# Fitting an antibody around a terminal arginine

An arginine closes the chain of our target, a winged helix-turn-helix domain-containing protein from Brucella. It offers a binder a positive charge, a long side chain to lie against and backbone atoms for hydrogen bonds. Nothing here is tested at the bench: all structures and effects on binding are computed.

The target sequence: MTSANLENLSKSQLIERIDELEFRLREMQPKHSDVLMAAWVFDIPKQMAEALCALRKSKRLEKNQLLAACAGRDALANGDTKLADVVICKLRKKLAGTPINIKTIWGVGYEMTAGFDYFDEKIEERRYR

The starting antibody Fv: VH: QVQLQQPGTDLVKPGASVKLSCKASGYIFNKLPMHWVKQRPGQGLEWIGNIRVKNNKINQNEKFKNKATLTVDKSSSTAYMHLSSLTSEDSAVYYCAIYIDFVFYWGQGTTLTVSS VL: DIVMTQSQKFMSTSVGDRVSVTCKASQNIKEQVAWYQQKPGQSPKALIYSASNRHSGVPDRFTGSGSGTDFTLTISDVQSEDLTEYFCEQDYSEPFTFGGGTKLEIK

The two are predicted to dock like this:
């Protein structure tokens, strides 16, 4: 974290600093490619990648929240919460052997409890090749 | 805004060497590898290789192993490609590029002409 | 190395038409294809990534499709500025490789 005195920078230095800050801000925003990158990195279908990305972002999700994230509004409107359970079951199998852990919260939903740094590192390796 | 600034043209004689430059801005230079790509007129593109700025690790297309040498200067946020023993086969447009989220972002390219 | 083949070097079309540019990989590369537009004297600009996703700012008339080995860039309602060159690129494995390009020309 820098605390450089901005008043001492030249115009060109200020422009470069602004460009770098804009890059960091764009990097922090949700990206259309996040799901595609997770699907590629973990060799999983898009639906599972949507669930995984949603859990990484929120850590804990109720079944309806997970369903909305990976199956869309129509599935949510139809009350297909069993689909969320199936997606998580398959996702756990695909993540076997990784540090990523998804815990069932009985009567509520699911929580990612471990593997955050691993997830982030693997994504970054493929995002910036 | 990512920008990769390259000189527009260079004219050299066969047998000489040239050092092509790529000045980067608009992102964190140390975070991403710099790639180099060759495009001959009317032909496809060939990936030459990349250099990871953080540790100077080079991944290079075997085809170019003895032709191109990749370096970086972190203090000036500039990447370089040295091409040796130039022949007419080396006449091409040379791009620097960075890869972010499935997509290459390209410099303007340097047109190198090796005049026999 | 993965060979990317664009079998049509040139294609003739008219403004307002629908045209499809094809690209074939020498092996299964899943969806790891990008499409680039390159105007004469300019650097490539990204159109499509991961086979079917439009890059930021790309008009809706550009769509990508395909997976495995066969990929297609479709341009609906062709505009005069679209009459230029297109090439595919695979990012499945290094070395990264590119199709030979397809030039769209006025009919």
């Amino acid at each position: 974290m820098t605390s450089a005195n901005l008043e001492n920078l030249s115009k060109s230095q200020l422009i470069e600093r602004i460009d770098e800050l804009e890059f960091r801000l764009r990097e922090m925003q949700p990206k259309h490619s996040d799901v595609l990158m997770a699907a590629w990195v973990f060799d999983i279908p898009k639906q599972m990648a949507e669930a995984l990305c949603a859990l990484r972002k929120s850590k804990r999700l109720e079944k309806n929240q997970l369903l909305a994230a990976c199956a869309g509004r129509d599935a949510l409107a139809n009350g297909d919460t069993k689909l969320a359970d199936v997606v998580i079951c398959k996702l756990r199998k695909k993540l076997a052997g990784t540090p990523i852990n998804i815990k069932t919260i009985w009567g509520v939903g699911y929580e990612m409890t471990a593997g955050f740094d691993y997830f982030d590192e693997k994504i970054e390796e493929r995002r910036y090749r | 805004q990512v920008q990769l600034q390259q000189p527009g043209t260079d004219l050299v004689k066969p047998g000489a060497s040239v050092k092509l430059s790529c000045k980067a801005s608009g992102y964190i230079f140390n975070k991403l590898p710099m790639h180099w790509v060759k495009q001959r007129p009317g032909q496809g593109l060939e990936w030459i290789g990349n250099i990871r700025v953080k540790n100077n690790k080079i991944n290079q297309n075997e085809k170019f192993k003895n032709k191109a040498t990749l370096t970086v200067d972190k203090s000036s946020s500039t990447a370089y490609m040295h091409l040796s023993s130039l022949t007419s086969e080396d006449s091409a447009v040379y791009y620097c590029a960075i890869y972010i989220d499935f997509v290459f972002y390209w410099g303007q390219g340097t047109t190198l002409t090796v005049s026999s | 190395d993965i060979v990317m083949t664009q079998s049509q070097k040139f294609m003739s079309t008219s403004v307002g038409d629908r045209v499809s540019v094809t690209c074939k990989a020498s092996q299964n590369i899943k969806e790891q294809v990008a499409w680039y537009q390159q105007k004469p004297g300019q650097s490539p600009k990204a159109l499509i990534y991961s086979a079917s996703n439009r890059h930021s700012g790309v008009p809706d008339r550009f769509t990508g499709s395909g997976s495995g080995t066969d990929f297609t860039l479709t341009i609906s309602d062709v505009q005069s500025e679209d009459l230029t060159e297109y090439f595919c690129e695979q990012d499945y494995s290094e070395p990264f490789t590119f199709g030979g390009g397809t030039k769209l020309e006025i009919k």

Numbering runs sequentially along each chain. Binder residues are marked VH or VL, and unmarked residues belong to the target. The starting design is the current lead until another outranks it.

## The tail, Arg126 to Arg129

The first trial puts phenylalanine in place of VH Tyr99 and glutamate in place of VL Asp91, and predicted binding is about level. The ring keeps Arg129 but leaves Arg127, while the longer acid retains a backbone hydrogen bond to Arg129. Neither change is kept.

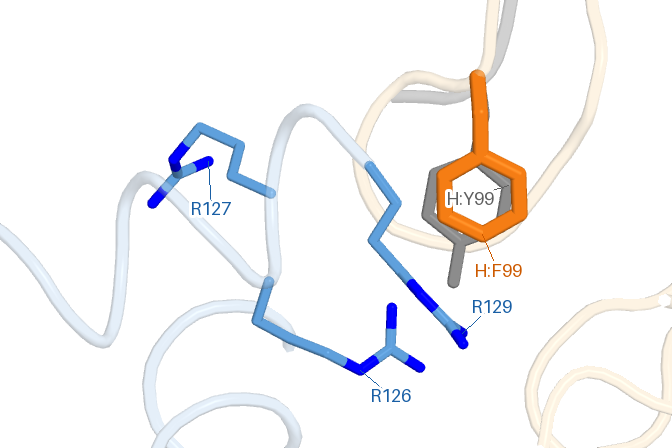
VH Tyr99 to phenylalanine beside Arg126, Arg127 and Arg129, with the old side chain gray, the new orange and the target blue. The close-ups each come from a single predicted structure, whose polar contacts are dashed; only those that persist from model to model count as bonds in the text.

With phenylalanine again in place of VH Tyr99, and glutamate in place of VH Asp101, modelled binding hardly alters. The glutamate keeps the Arg127 salt bridge and reaches Met37 and Arg126, but loses Lys31 and approaches the like-charged Asp34. Gains and losses may cancel, and the lead stands.

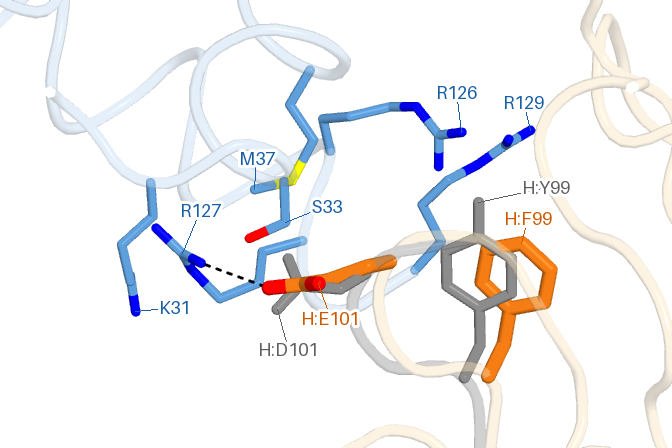
VH Asp101 to glutamate and VH Tyr99 to phenylalanine, with Lys31, Ser33, Met37, Arg126, Arg127 and Arg129.

## The flanks at Phe23, Trp40 and Tyr128

With alanine in place of VH Tyr27 and leucine in place of VL Lys30, binding is expected to decrease. Alanine only grazes Phe23, where the ring used to rest. Leucine still meets Trp40 but cannot make lysine's salt bridge to Asp43. New contacts with Arg126 elsewhere apparently do not compensate.

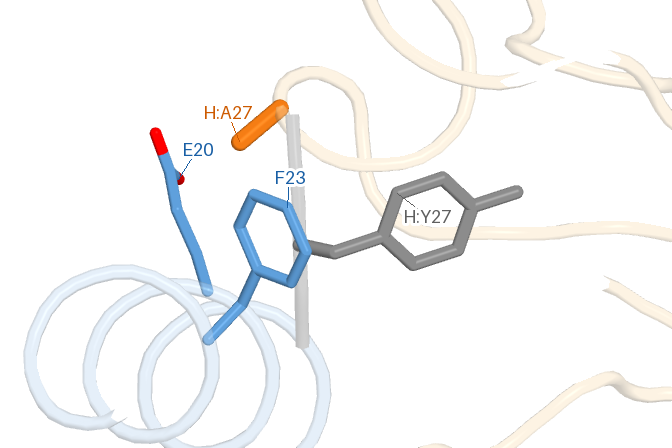
VH Tyr27 to alanine near Glu20 and Phe23, with the old binder laid onto the new pose.

Tryptophan in place of VH Leu32, with isoleucine in place of VL Ser50, gives a weaker predicted binder. Tryptophan meets Tyr128 as leucine did, and isoleucine only brushes Leu36 and Arg126. The added bulk finds no firm new partner, though the contacts leave the decline unclear.

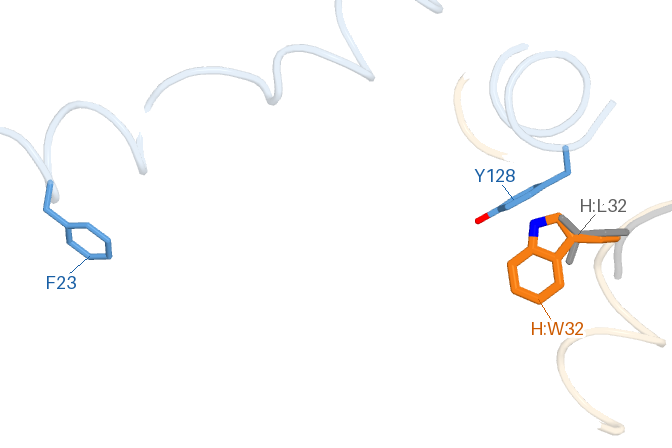
VH Leu32 to tryptophan, with Phe23 and Tyr128.

## Between the tail and the Ser33 helix

The next trial places tyrosine at VH Pro33, glutamate at VH Asp101, phenylalanine at VL Ser50 and glutamate at VL Asp91. This variant is predicted to engage the target more strongly and becomes the current lead.

The tyrosine spans Tyr128 and Arg129, where proline met only Arg129. The phenylalanine lies against Leu36 and Trp40, a hydrophobic surface serine hardly reached. VH Glu101 keeps both salt bridges, adding Met37 and a hydrogen bond to Ser33 despite nearby Asp34, while VL Glu91 still holds Arg129. Elsewhere, VH Tyr99, VH Phe102 and VL Gln32 pick up Arg126. Fuller packing plausibly helps, but no single change can take the credit.

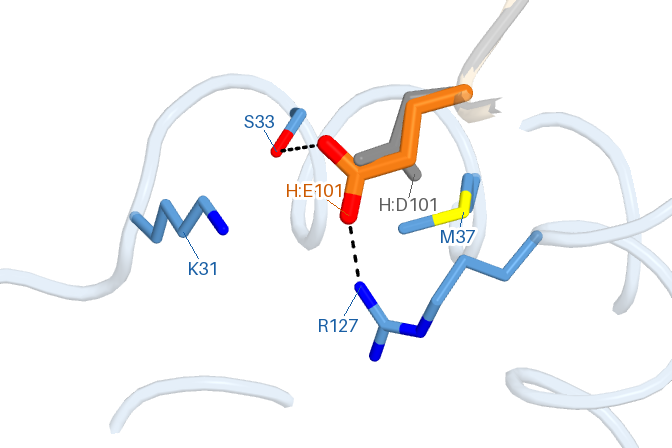
VH Asp101 to glutamate, with Lys31, Ser33, Met37 and Arg127.

Once tryptophan replaces VH Tyr99 and phenylalanine replaces VL Asn53, the modelled interaction weakens. Both rings touch more of the target, but tyrosine's hydrogen bond to Arg126 and asparagine's to His32 disappear. Extra surface seems a poor trade for these polar links.

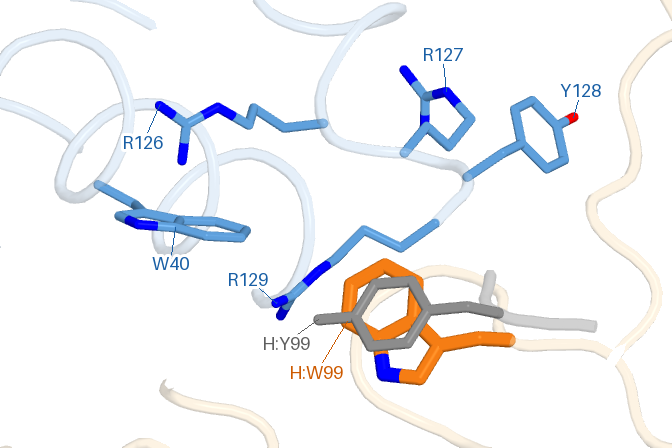
VH Tyr99 to tryptophan, with Trp40, Arg126, Arg127, Tyr128 and Arg129.

Phenylalanine in place of VH Leu32, with leucine in place of VH Phe102, sharply reduces predicted binding. VH position 32 still meets Tyr128. The new leucine keeps Leu36 and Met37 but exchanges Arg126 for Ser33, and VH Tyr99 loses Arg126 too. A flat ring may suit arginine's planar tip better.

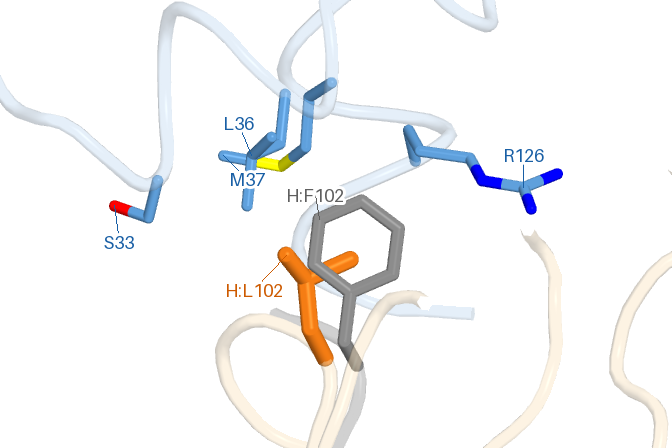
VH Phe102 to leucine, with Ser33, Leu36, Met37 and Arg126.

With proline at VH Lys31, phenylalanine at VH Tyr33, tyrosine at VH Glu101 and methionine at VL Gln32, binding is expected to fall steeply. Much of the packing survives. However, proline drops the salt bridge to Glu124, tyrosine drops those to Lys31 and Arg127, and methionine loses the hydrogen bond to Arg126. Removing so much polar pairing is probably costly.

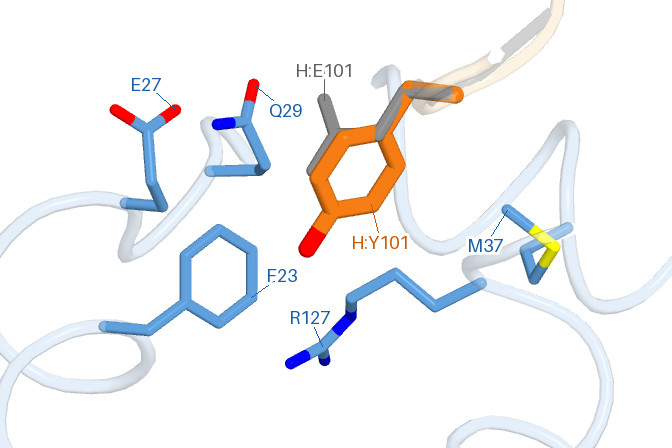
VH Glu101 to tyrosine, with Phe23, Glu27, Gln29, Met37 and Arg127, the old binder laid onto the new pose.

Valine in place of VH Phe102, with threonine in place of VL Asn53, gives a far weaker predicted binder. Valine looks too short: it leaves Leu36, Met37 and Arg126 and just skims Ser33. Threonine touches His32 without asparagine's hydrogen bond.

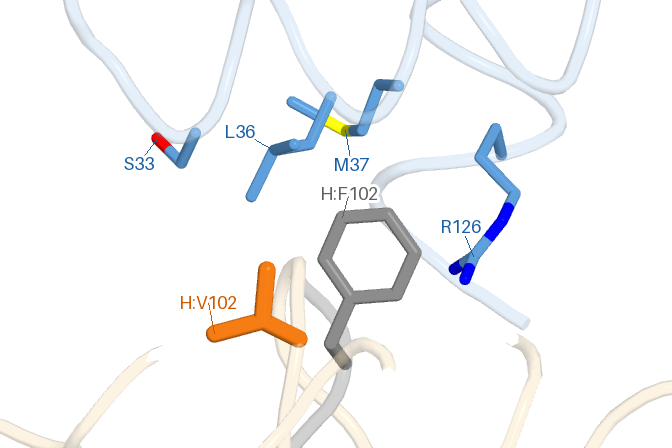
VH Phe102 to valine, with Ser33, Leu36, Met37 and Arg126.

## Around Arg126 and Trp40

The variant with phenylalanine in place of VH Tyr99 and isoleucine in place of VL Lys30 engages the target less strongly in the model. Isoleucine loses Trp40, and phenylalanine lacks the hydroxyl that bonds to Arg126. The starting design had no such bond to lose, which may be why the same swap seemed harmless earlier.

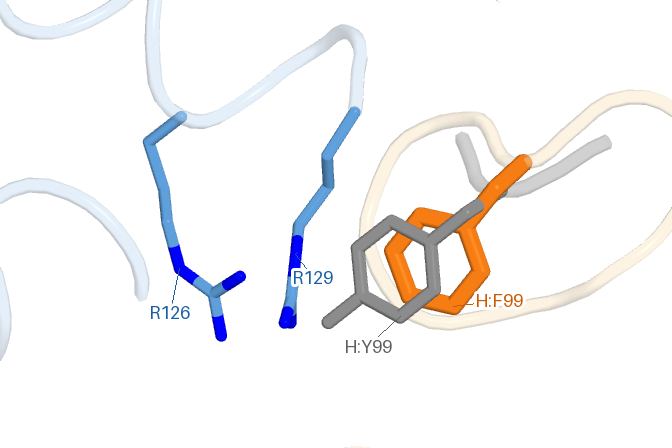
VH Tyr99 to phenylalanine, with Arg126 and Arg129.

Once threonine replaces VL Gln32 and leucine replaces VL Pro95, the predicted interaction strengthens, making this the current lead. Threonine keeps Trp40 and gives up glutamine's hydrogen bond to Arg126. VL Glu91 now forms a salt bridge with that arginine, and VL Ser93 gains a backbone hydrogen bond to Arg129. VL position 95 has no steady target contact before or after. The shorter side chain may make room, or the loop may settle differently.

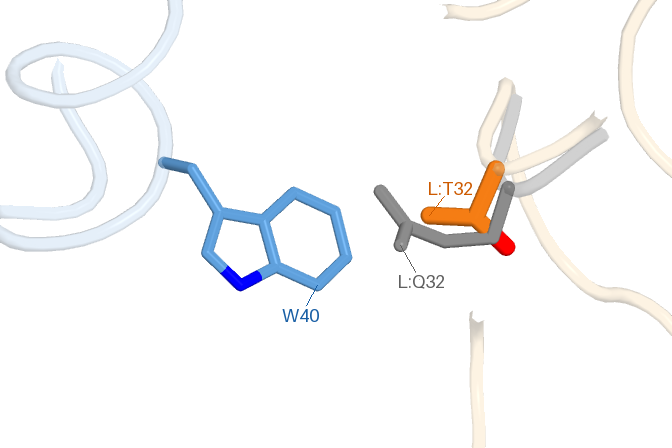
VL Gln32 to threonine beside Trp40, with the old binder laid onto the new pose.

Glutamine at VH Tyr99, isoleucine at VH Phe102, tryptophan at VL Lys30 and leucine at VL Asn53 together cut predicted binding heavily. Both VH positions lose Arg126, and isoleucine also leaves Leu36 and Met37. Tryptophan meets Asp43 instead of Trp40. Leucine spreads over His32, Ser33 and Leu36 without a hydrogen bond, which seems inadequate compensation.

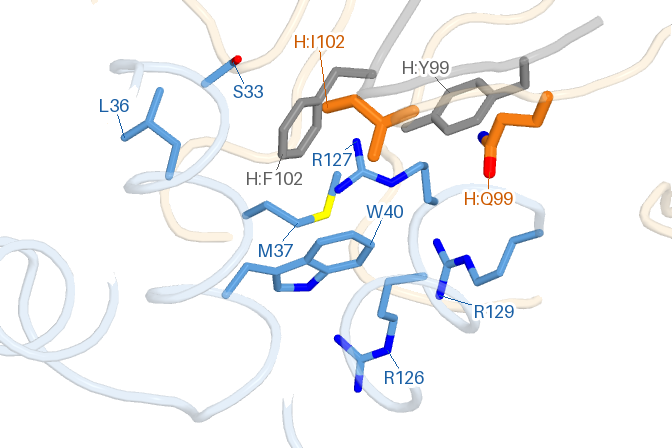
VH Phe102 to isoleucine and VH Tyr99 to glutamine, with Ser33, Leu36, Met37, Trp40, Arg126, Arg127 and Arg129.

With threonine in place of VH Phe102 and leucine in place of VL Thr32, binding is expected to drop far below the current lead. Leucine keeps Trp40, though VL Phe50 loses it. The small, polar threonine abandons all three of the ring's partners, much as valine did.

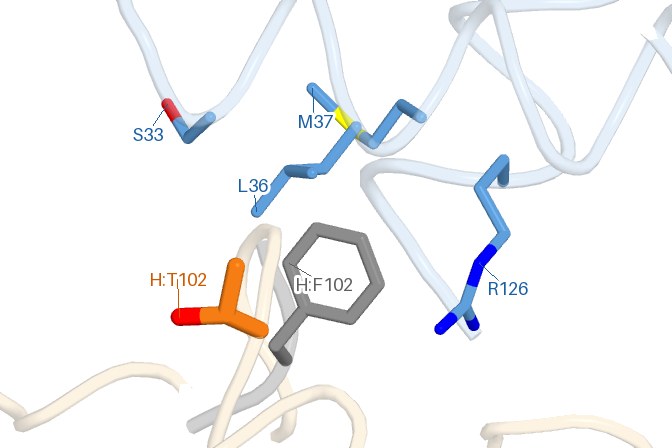
VH Phe102 to threonine, with Ser33, Leu36, Met37 and Arg126.

## The rim around Tyr128 and Arg129

Serine at VH Leu32, asparagine at VH His35, phenylalanine at VL Tyr49 and arginine at VL Glu91 give a much weaker predicted binder. Phenylalanine keeps Leu36, but serine scarcely reaches Tyr128 and asparagine loses the hydrogen bond to Arg129's backbone. The new arginine bonds to that backbone yet forfeits the Arg126 salt bridge. Positive charge probably fits badly beside this basic tail.

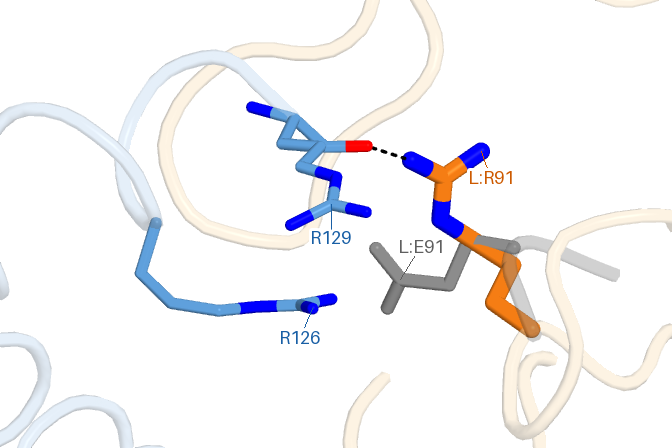
VL Glu91 to arginine, with Arg126 and Arg129.

The variant with threonine in place of VH Leu32 and leucine in place of VL Phe96 is modelled to engage less strongly. Threonine still meets Tyr128, but leucine loses the ring's contact with Arg129, and the VL Glu91 salt bridge goes. A looser hold on the tail is the likely cause.

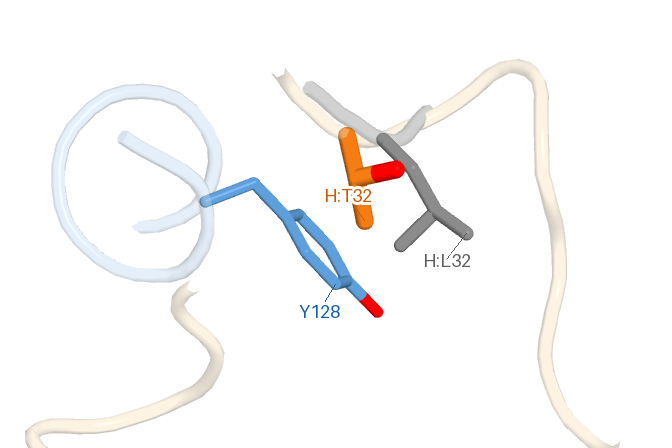
VH Leu32 to threonine, with Tyr128.

Once phenylalanine replaces VH Leu32, methionine VH Tyr99, alanine VL Thr32 and glutamine VL Asn53, the predicted interaction is badly undermined. The new residues keep Tyr128, Arg129, Trp40 and His32, respectively. But methionine lacks tyrosine's bond to Arg126, VL Glu91 loses its salt bridge, and VH Ile100 leaves Tyr128, again suggesting a loosened tail.

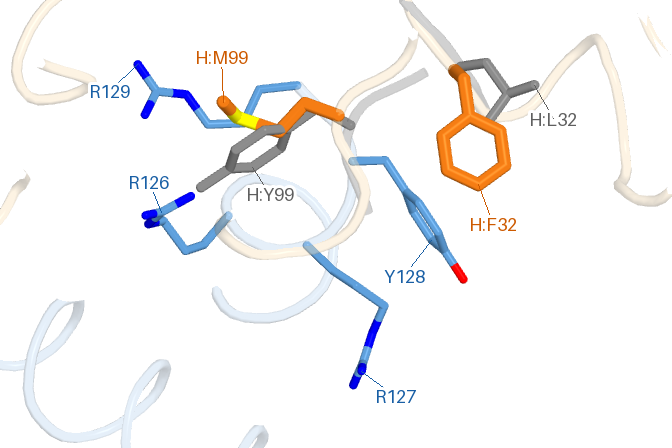
VH Tyr99 to methionine and VH Leu32 to phenylalanine, with Arg126, Arg127, Tyr128 and Arg129.

## What the site asks for

The best design carries VH Tyr33 and VH Glu101 with VL Thr32, VL Phe50, VL Glu91 and VL Leu95. It is predicted to bind far better than the start, with a confidently modelled interface.

Its sequence: VH: QVQLQQPGTDLVKPGASVKLSCKASGYIFNKLYMHWVKQRPGQGLEWIGNIRVKNNKINQNEKFKNKATLTVDKSSSTAYMHLSSLTSEDSAVYYCAIYIEFVFYWGQGTTLTVSS VL: DIVMTQSQKFMSTSVGDRVSVTCKASQNIKETVAWYQQKPGQSPKALIYFASNRHSGVPDRFTGSGSGTDFTLTISDVQSEDLTEYFCEQEYSELFTFGGGTKLEIK

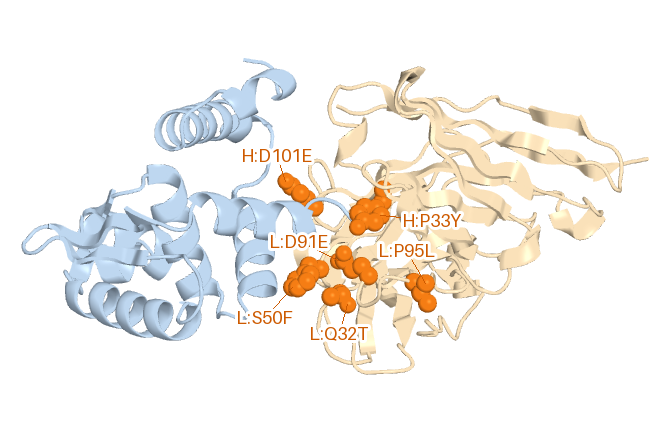
The final complex, target pale blue and binder pale orange, with side chains that differ from the start as orange spheres.

Changes always came in groups, so each position's role is inferred. The predictions favor surrounding the tail with acids and rings. VH Glu101 pairs with Arg127, while VL Glu91 and the VH Tyr99 hydroxyl hold Arg126. VH Tyr33, VH Tyr99 and VL Phe96 lie against Arg129, whose backbone bonds to VH His35. Alongside, VH Leu32 covers Tyr128 and VH Lys31 pairs with Glu124.

On the neighboring helix, they favor an aromatic VH Phe102 linking Leu36 and Met37 to Arg126, VL Phe50 and a compact VL Thr32 against Trp40, and VL Asn53 bonding to His32. They disfavor shrinking VH Phe102, removing or reversing the acids, and trading the VH Tyr99 hydrogen bond for bulk.